Designing a nanobody against a DUF6916 protein

The starting design is a 124-residue nanobody modelled against strands and loops of a DUF6916 domain-containing protein from Oceanospirillaceae.

Target: MSALLGSKVAVFDSAENSVQLSVVSVEKSPIDGDDWEGFAVLFNGDESFRIPQGSYRAVHDSFGQEEIFITAHGPTEYQTVISRKR

Starting design: QVQLQESGGGLVQPGGSLRLSCAASGFTVSSYYMSWVRQAPGEGREWVSDITAGDGSTFYADSVKGRFTIARDNVKNTLYLLMDSLKSDDTAVYYCARFKPGSIVGPTTGPDHWGQGTQVTVSS

The predicted pose of the binder on its target:
């Protein structure tokens, strides 16, 4: 259960352009295990912007800011996979 | 040097088909998010279709969905737009475009490289 689900995450590129993405799911990823915590976070955007794959700065009250790698899975659908050592 | 060169446009009757090509040099097409964009006379540019880097997932504007197909040929390093069931509203200059990874594209920002464009004219 995550404070992220149903919330919005601000995403910035290196030129400080930003958009808001809505978090639509947070799921355990295949890399999740005893030594590593892994999540797939799925986002919705809208038709006013496109996010090509790459690294972006994500900002949210629950974590402050983090660098994430985003991939596009639809014209308004995006994903990041987060892993961290337990 | 990054270059994109479109070809394959022309005059076609409604209901006809065309295949547009975008020959790329200076980079590998499959490593970049790529798009077809069109511009009709007196209009702004309209996104037509996208293909993602890597896995090559494809997306289409509602106005062309079911009629157009984006594809790429990694051997020829070329992006294609296969257009079927063409309508007069499809008349435009068609450009292929490359997106810089990690750069948001919106109303004030765009692709980092464009081709010269190829004219498609659909008329009876």
């Amino acid at each position: 259960m995550s404070a992220l689900l149903g919330s919005k995450v601000a995403v910035f590129d290196s030129a400080e352009n930003s958009v808001q993405l809505s978090v639509v799911s947070v799921e355990k990823s295949p890399i999740d295990g005893d030594d590593w915590e892994g999540f797939a976070v799925l986002f919705n955007g809208d038709e006013s912007f496109r996010i090509p794959q790459g690294s972006y700065r994500a900002v949210h009250d629950s974590f402050g800011q983090e660098e994430i790698f985003i991939t596009a899975h639809g014209p308004t659908e995006y994903q990041t996979v987060i892993s961290r050592k337990r | 040097q990054v270059q994109l060169q479109e070809s394959g446009g022309g005059l076609v009757q409604p209901g006809g088909s065309l295949r547009l090509s975008c020959a790329a040099s200076g980079f590998t097409v499959s490593s970049y998010y790529m798009s077809w964009v069109r511009q009709a006379p007196g209009e702004g540019r309209e996104w037509v279709s996208d293909i993602t880097a890597g896995d090559g997932s494809t997306f289409y504007a509602d106005s062309v969905k079911g009629r157009f197909t984006i594809a790429r040929d990694n051997v020829k390093n070329t992006l294609y737009l296969l257009m079927d069931s063409l309508k007069s509203d499809d008349t435009a200059v068609y450009y292929c475009a490359r997106f810089k990874p990690g750069s948001i594209v919106g109303p004030t920002t765009g692709p980092d490289h464009w081709g010269q464009g190829t004219q498609v004219t659909v008329s009876s």

All structures and shifts in binding here are computed, and none has been checked by experiment. Numbering is sequential along each chain, and residues belong to the nanobody unless marked "target".

In CDR3, I104 nestles among target F12, D13, N17, S18, V19 and Y56, while the backbones of G102 and V105 hydrogen-bond to those of target Q53 and R50, respectively. Y33, F99 and V105 rest against target P52. In CDR2, D50 forms a salt bridge with target R50, and F59 lies across target A72 to P75. This is the first working design.

1. Q: How do F59H, S103Y and V105W affect binding? A: Computed binding goes down sharply. No reliable pose emerges, so the new contacts are unknown. Bulky rings may disturb the hydrogen bonds from S103 to target Y56 and from V105 to target R50.

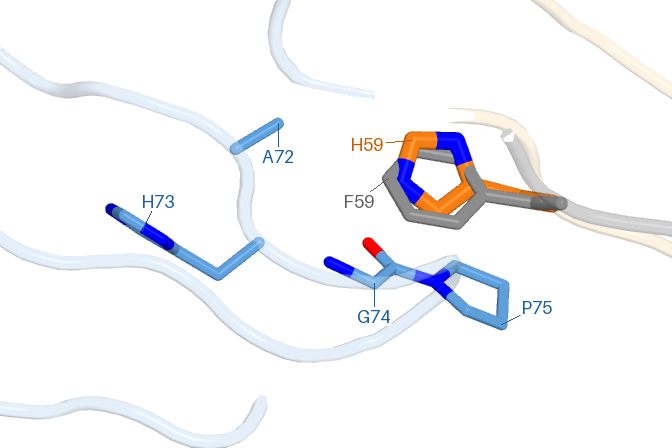
F59H beside target A72 to P75, with the old side chain gray, the new one orange and target residues blue. Here and below, any dashes link polar atoms that lie close in one sampled model; the text follows the consensus of the predictions, so the two can differ.

2. Q: What do F59N, G102Y and I104D do? A: They are predicted to be strongly deleterious, and the pose is uncertain. Two hydrophobic packing residues turn polar and a glycine gains a ring, any of which could be responsible.

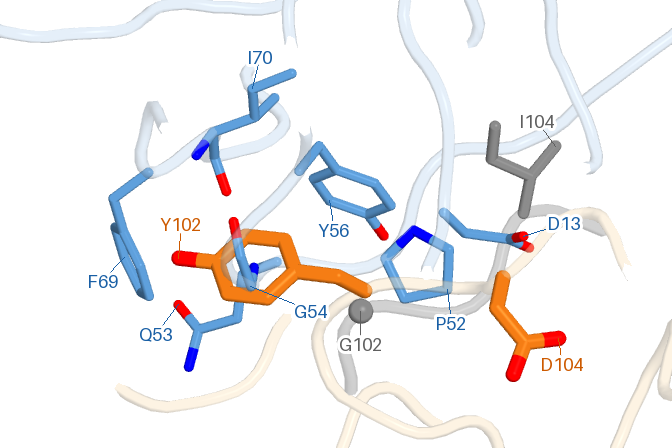
G102Y and I104D, overlaid on the earlier pose, near target D13, Q53 and Y56.

3. Q: What about I104R alone? A: It is predicted to destabilize the complex greatly. Although no dependable pose is found, a long, charged side chain probably suits the largely nonpolar patch around target V19 and Y56 poorly.

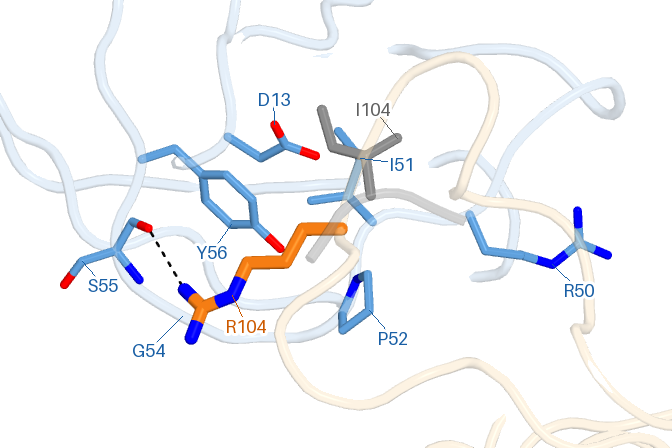
I104R with target D13, I51 and Y56.

4. Q: How does a design with Y33F, T52S and K100M fare? A: Its computed binding goes down. Beforehand, Y33 leans on target P52, K100 grazes it and T52 has no lasting contact. Without a trustworthy new pose, the cause stays open.

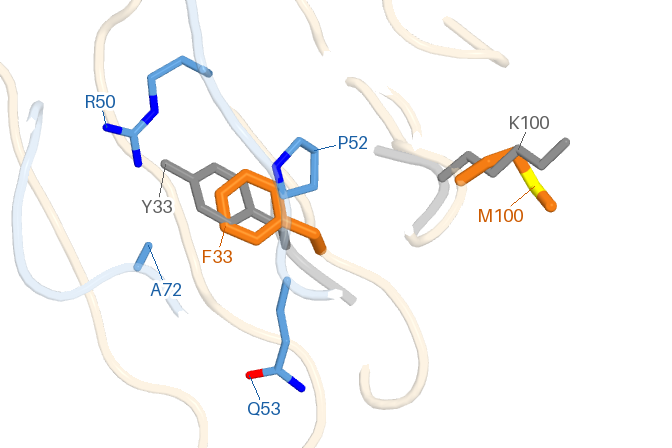
Y33F and K100M near target R50, P52 and Q53.

5. Q: What follows from A53L and V105E? A: The pair is predicted to be highly deleterious, leaving no clear pose. A53 only brushes target Q53, whereas V105 sits against the nonpolar ring of target P52, plausibly a poor place for a carboxylate.

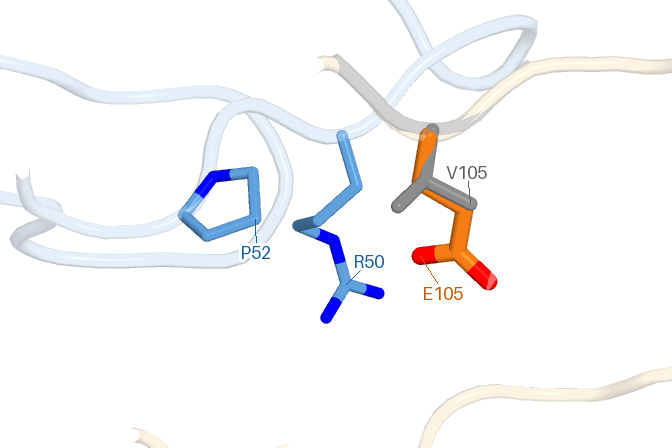
V105E with target R50 and P52.

6. Q: What does V105L do by itself? A: It is predicted to destabilize the complex. The pose is unresolved, but hydrophobicity alone seems insufficient. Compact, beta-branched valine may fit better against target P52 while supporting the backbone bond to target R50.

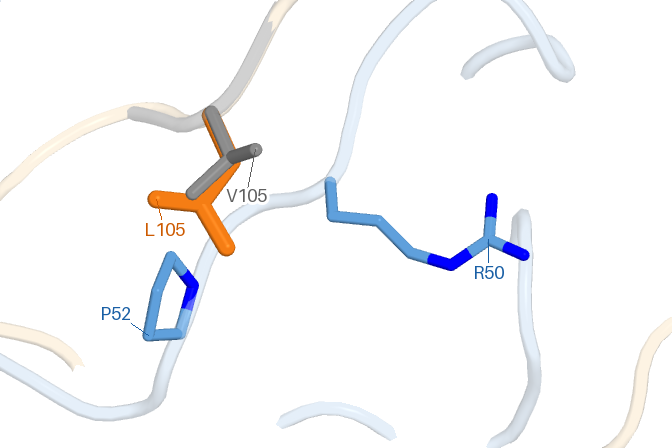
V105L with target R50 and P52.

7. Q: What is the effect of T52D, P101H and S103T? A: They are predicted to be beneficial and enter the working design. Unlike T52, D52 engages target P52 and Q53, hydrogen-bonding to the latter's backbone. H101 and T103 touch the target only lightly, but G102 now pairs with the backbone of target S14. These bonds may outweigh lost packing, such as that of F99 on target P52.

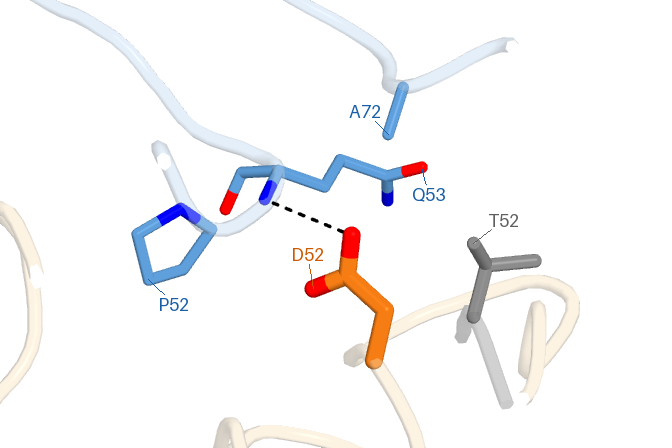
T52D with target P52, Q53 and A72.

8. Q: Where do A53R, F59I and G102A take binding? A: Computed binding goes far down, with no credible pose. Isoleucine may cover target G74 and P75 less well than a flat ring, and alanine may strain the backbone bond to target S14, but neither is tested alone.

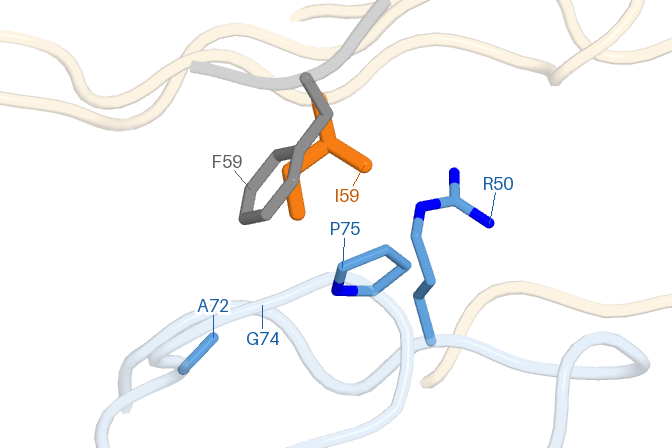
F59I with target R50, A72, G74 and P75.

9. Q: What happens with S57R and G106T? A: The pair is predicted to stabilize the complex and is carried forward. Where S57 scarcely reaches target A72, the longer R57 hydrogen-bonds to its backbone and lies along target A72 and H73. T106, like the glycine, skims target S48 and F49, while I104 gains packing on target V11 and I51. Either change could contribute.

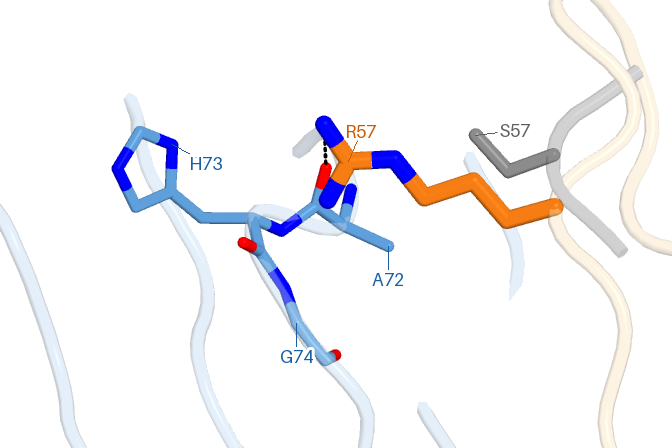
S57R with target A72, H73 and G74.

10. Q: How do P107N and P111F fare together? A: They are predicted to be strongly deleterious. Both new side chains make only glancing contacts, while D52 loses its packing on target P52 and G102 loses a hydrogen bond to target S14. Replacing two prolines may shift CDR3 in this design.

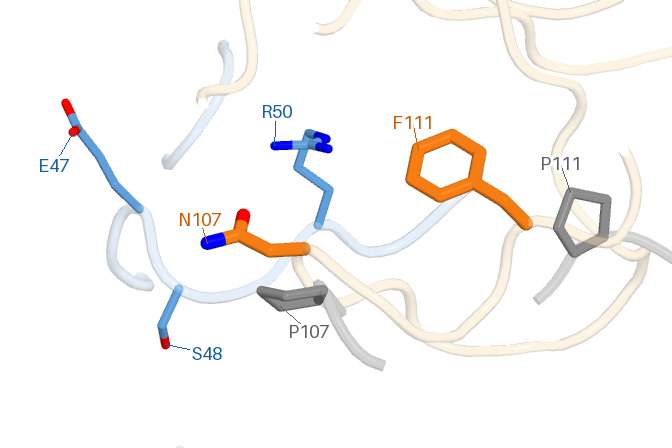
P107N and P111F near target E47, S48 and R50.

11. Q: What results from D52S and G102K? A: Computed binding drops steeply, and the nanobody cannot be placed reliably. The original residues hydrogen-bond to target Q53 and S14, respectively, so two anchors may be disturbed at once.

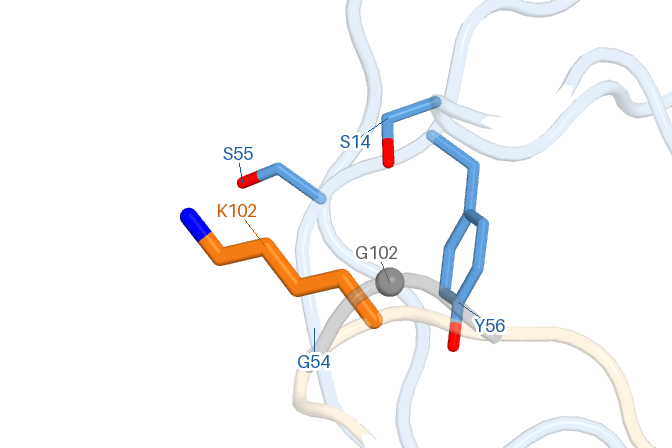
G102K with target S14, G54, S55 and Y56.

12. Q: And if G102K comes with Y33F? A: This design is predicted to destabilize the complex severely. F33 keeps the contact with target P52, but K102 lacks both of glycine's hydrogen bonds to target S14, making it the likelier cause.

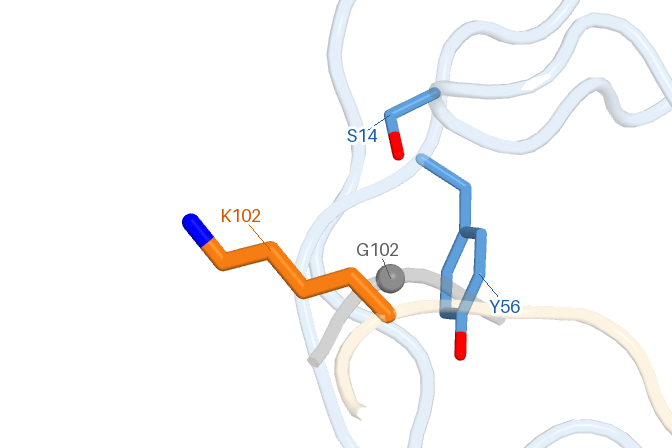
G102K with target S14 and Y56.

13. Q: What do S31D and D52N bring? A: Computed binding goes down a long way. Position 31 has no stable contact before or after. N52 still hydrogen-bonds to target Q53, but no longer to its backbone, and G102 loses its bonds to target S14. Aspartate may be the better acceptor for that backbone.

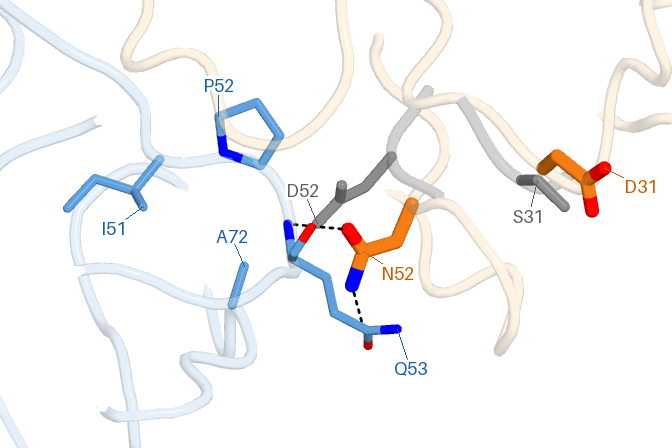
D52N and S31D, shown with target I51, P52 and Q53.

14. Q: How does the complex respond to F99A, P107N and T109S? A: Computed binding goes up, and all three join the working design. Positions 99 and 109 remain without steady contacts, and position 107 trades a faint touch on target S48 for one on target R50. The benefit may be indirect: framework W47 now meets target P75 and F59 regains target A72 and G74, although D52 loses packing.

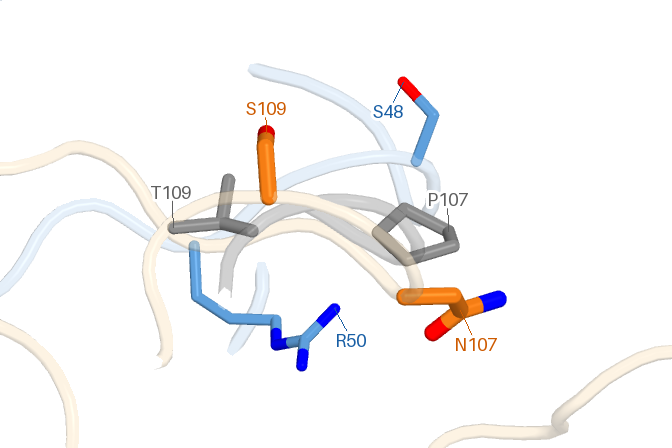
P107N and T109S, shown with target S48 and R50.

15. Q: What does D50Y do? A: It is predicted to be deleterious. Tyrosine rests against target R50 but cannot form aspartate's salt bridge, and G102 lets go of target S14. New hydrogen bonds from T106 and N107 to target R50 apparently do not compensate.

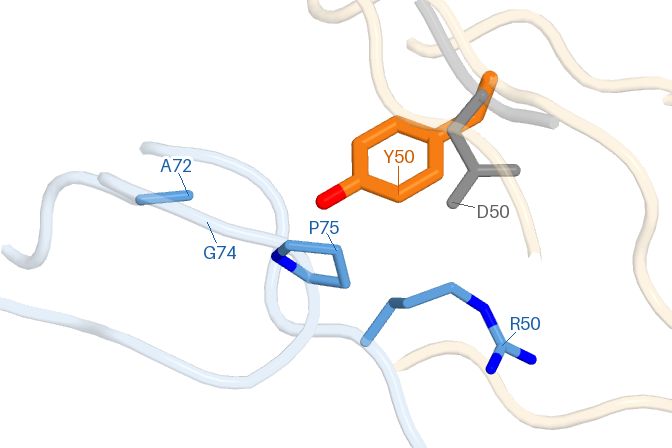
D50Y with target R50, A72, G74 and P75.

16. Q: What comes of F59Y and G102N? A: They are predicted to destabilize the complex greatly. Y59 covers the same target residues as F59. N102, however, exchanges the bonds to target S14 for one to the backbone of target S55, which suggests that losing glycine is the main cost.

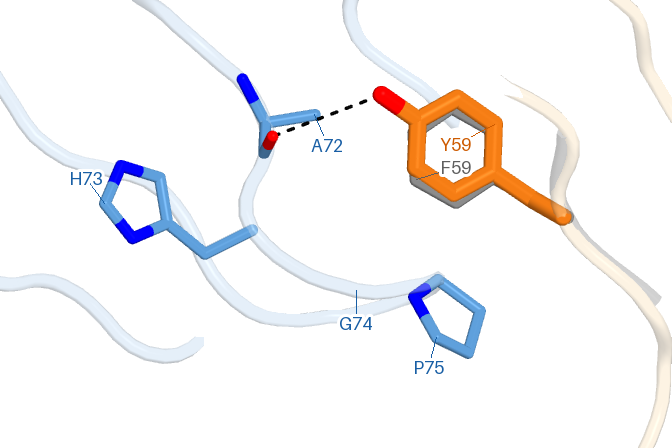
F59Y beside target A72 to P75.

17. Q: What does P111F do on its own? A: It is predicted to be beneficial and is kept. Proline has no lasting contact, and F111 only grazes target R50, while V105 shifts its packing from target P52 to target R50. These contacts hardly explain the gain. Since N107 and F111 fare badly together in design 10, their effect seems to depend on F99A, T109S or both.

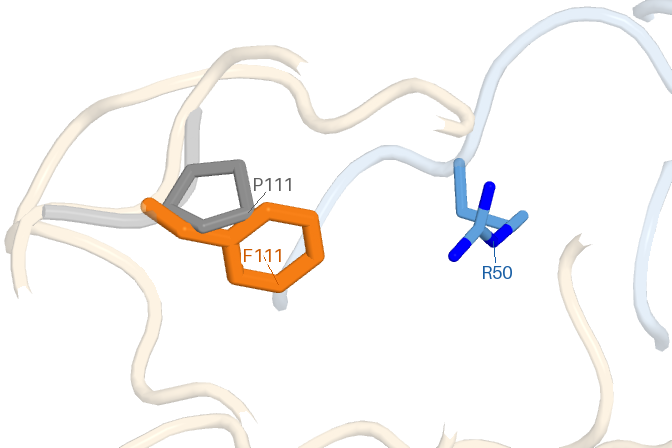
P111F with target R50.

Design 17 is the best overall, with predicted binding far above the start. It carries T52D, S57R, F99A, P101H, S103T, G106T, P107N, T109S and P111F.

Final design: QVQLQESGGGLVQPGGSLRLSCAASGFTVSSYYMSWVRQAPGEGREWVSDIDAGDGRTFYADSVKGRFTIARDNVKNTLYLLMDSLKSDDTAVYYCARAKHGTIVTNTSGFDHWGQGTQVTVSS

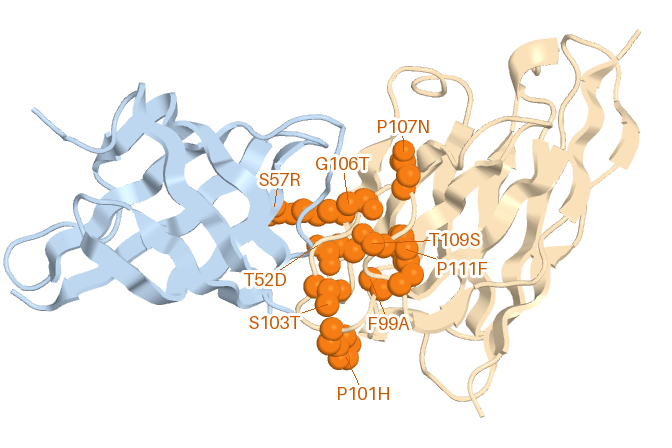
The final complex, with the target pale blue, the nanobody pale orange and side chains that differ from the start as orange spheres.

The predictions favor a CDR3 that grips this target through backbone hydrogen bonds: G102 to target S14, I104 to target D13, and V105 and T106 to target R50. They prefer hydrophobic isoleucine at 104, against target V19, F49 and I51, and compact valine at 105. Glycine appears important at 102, as every design replacing it fares much worse, though each includes other changes.

Outside CDR3, the favored design has aspartates at 50 and 52 for target R50 and the backbone of target Q53, and a long hydrogen-bond donor, R57, for the backbone of target A72. Aromatic rings supply packing, with Y33 on target P52 and both W47 and F59 on target P75. The predictions argue against charge at 104, larger side chains at 105, any side chain at 102 and the loss of either aspartate. Changes to the CDR3 prolines are best judged in the context of the whole loop.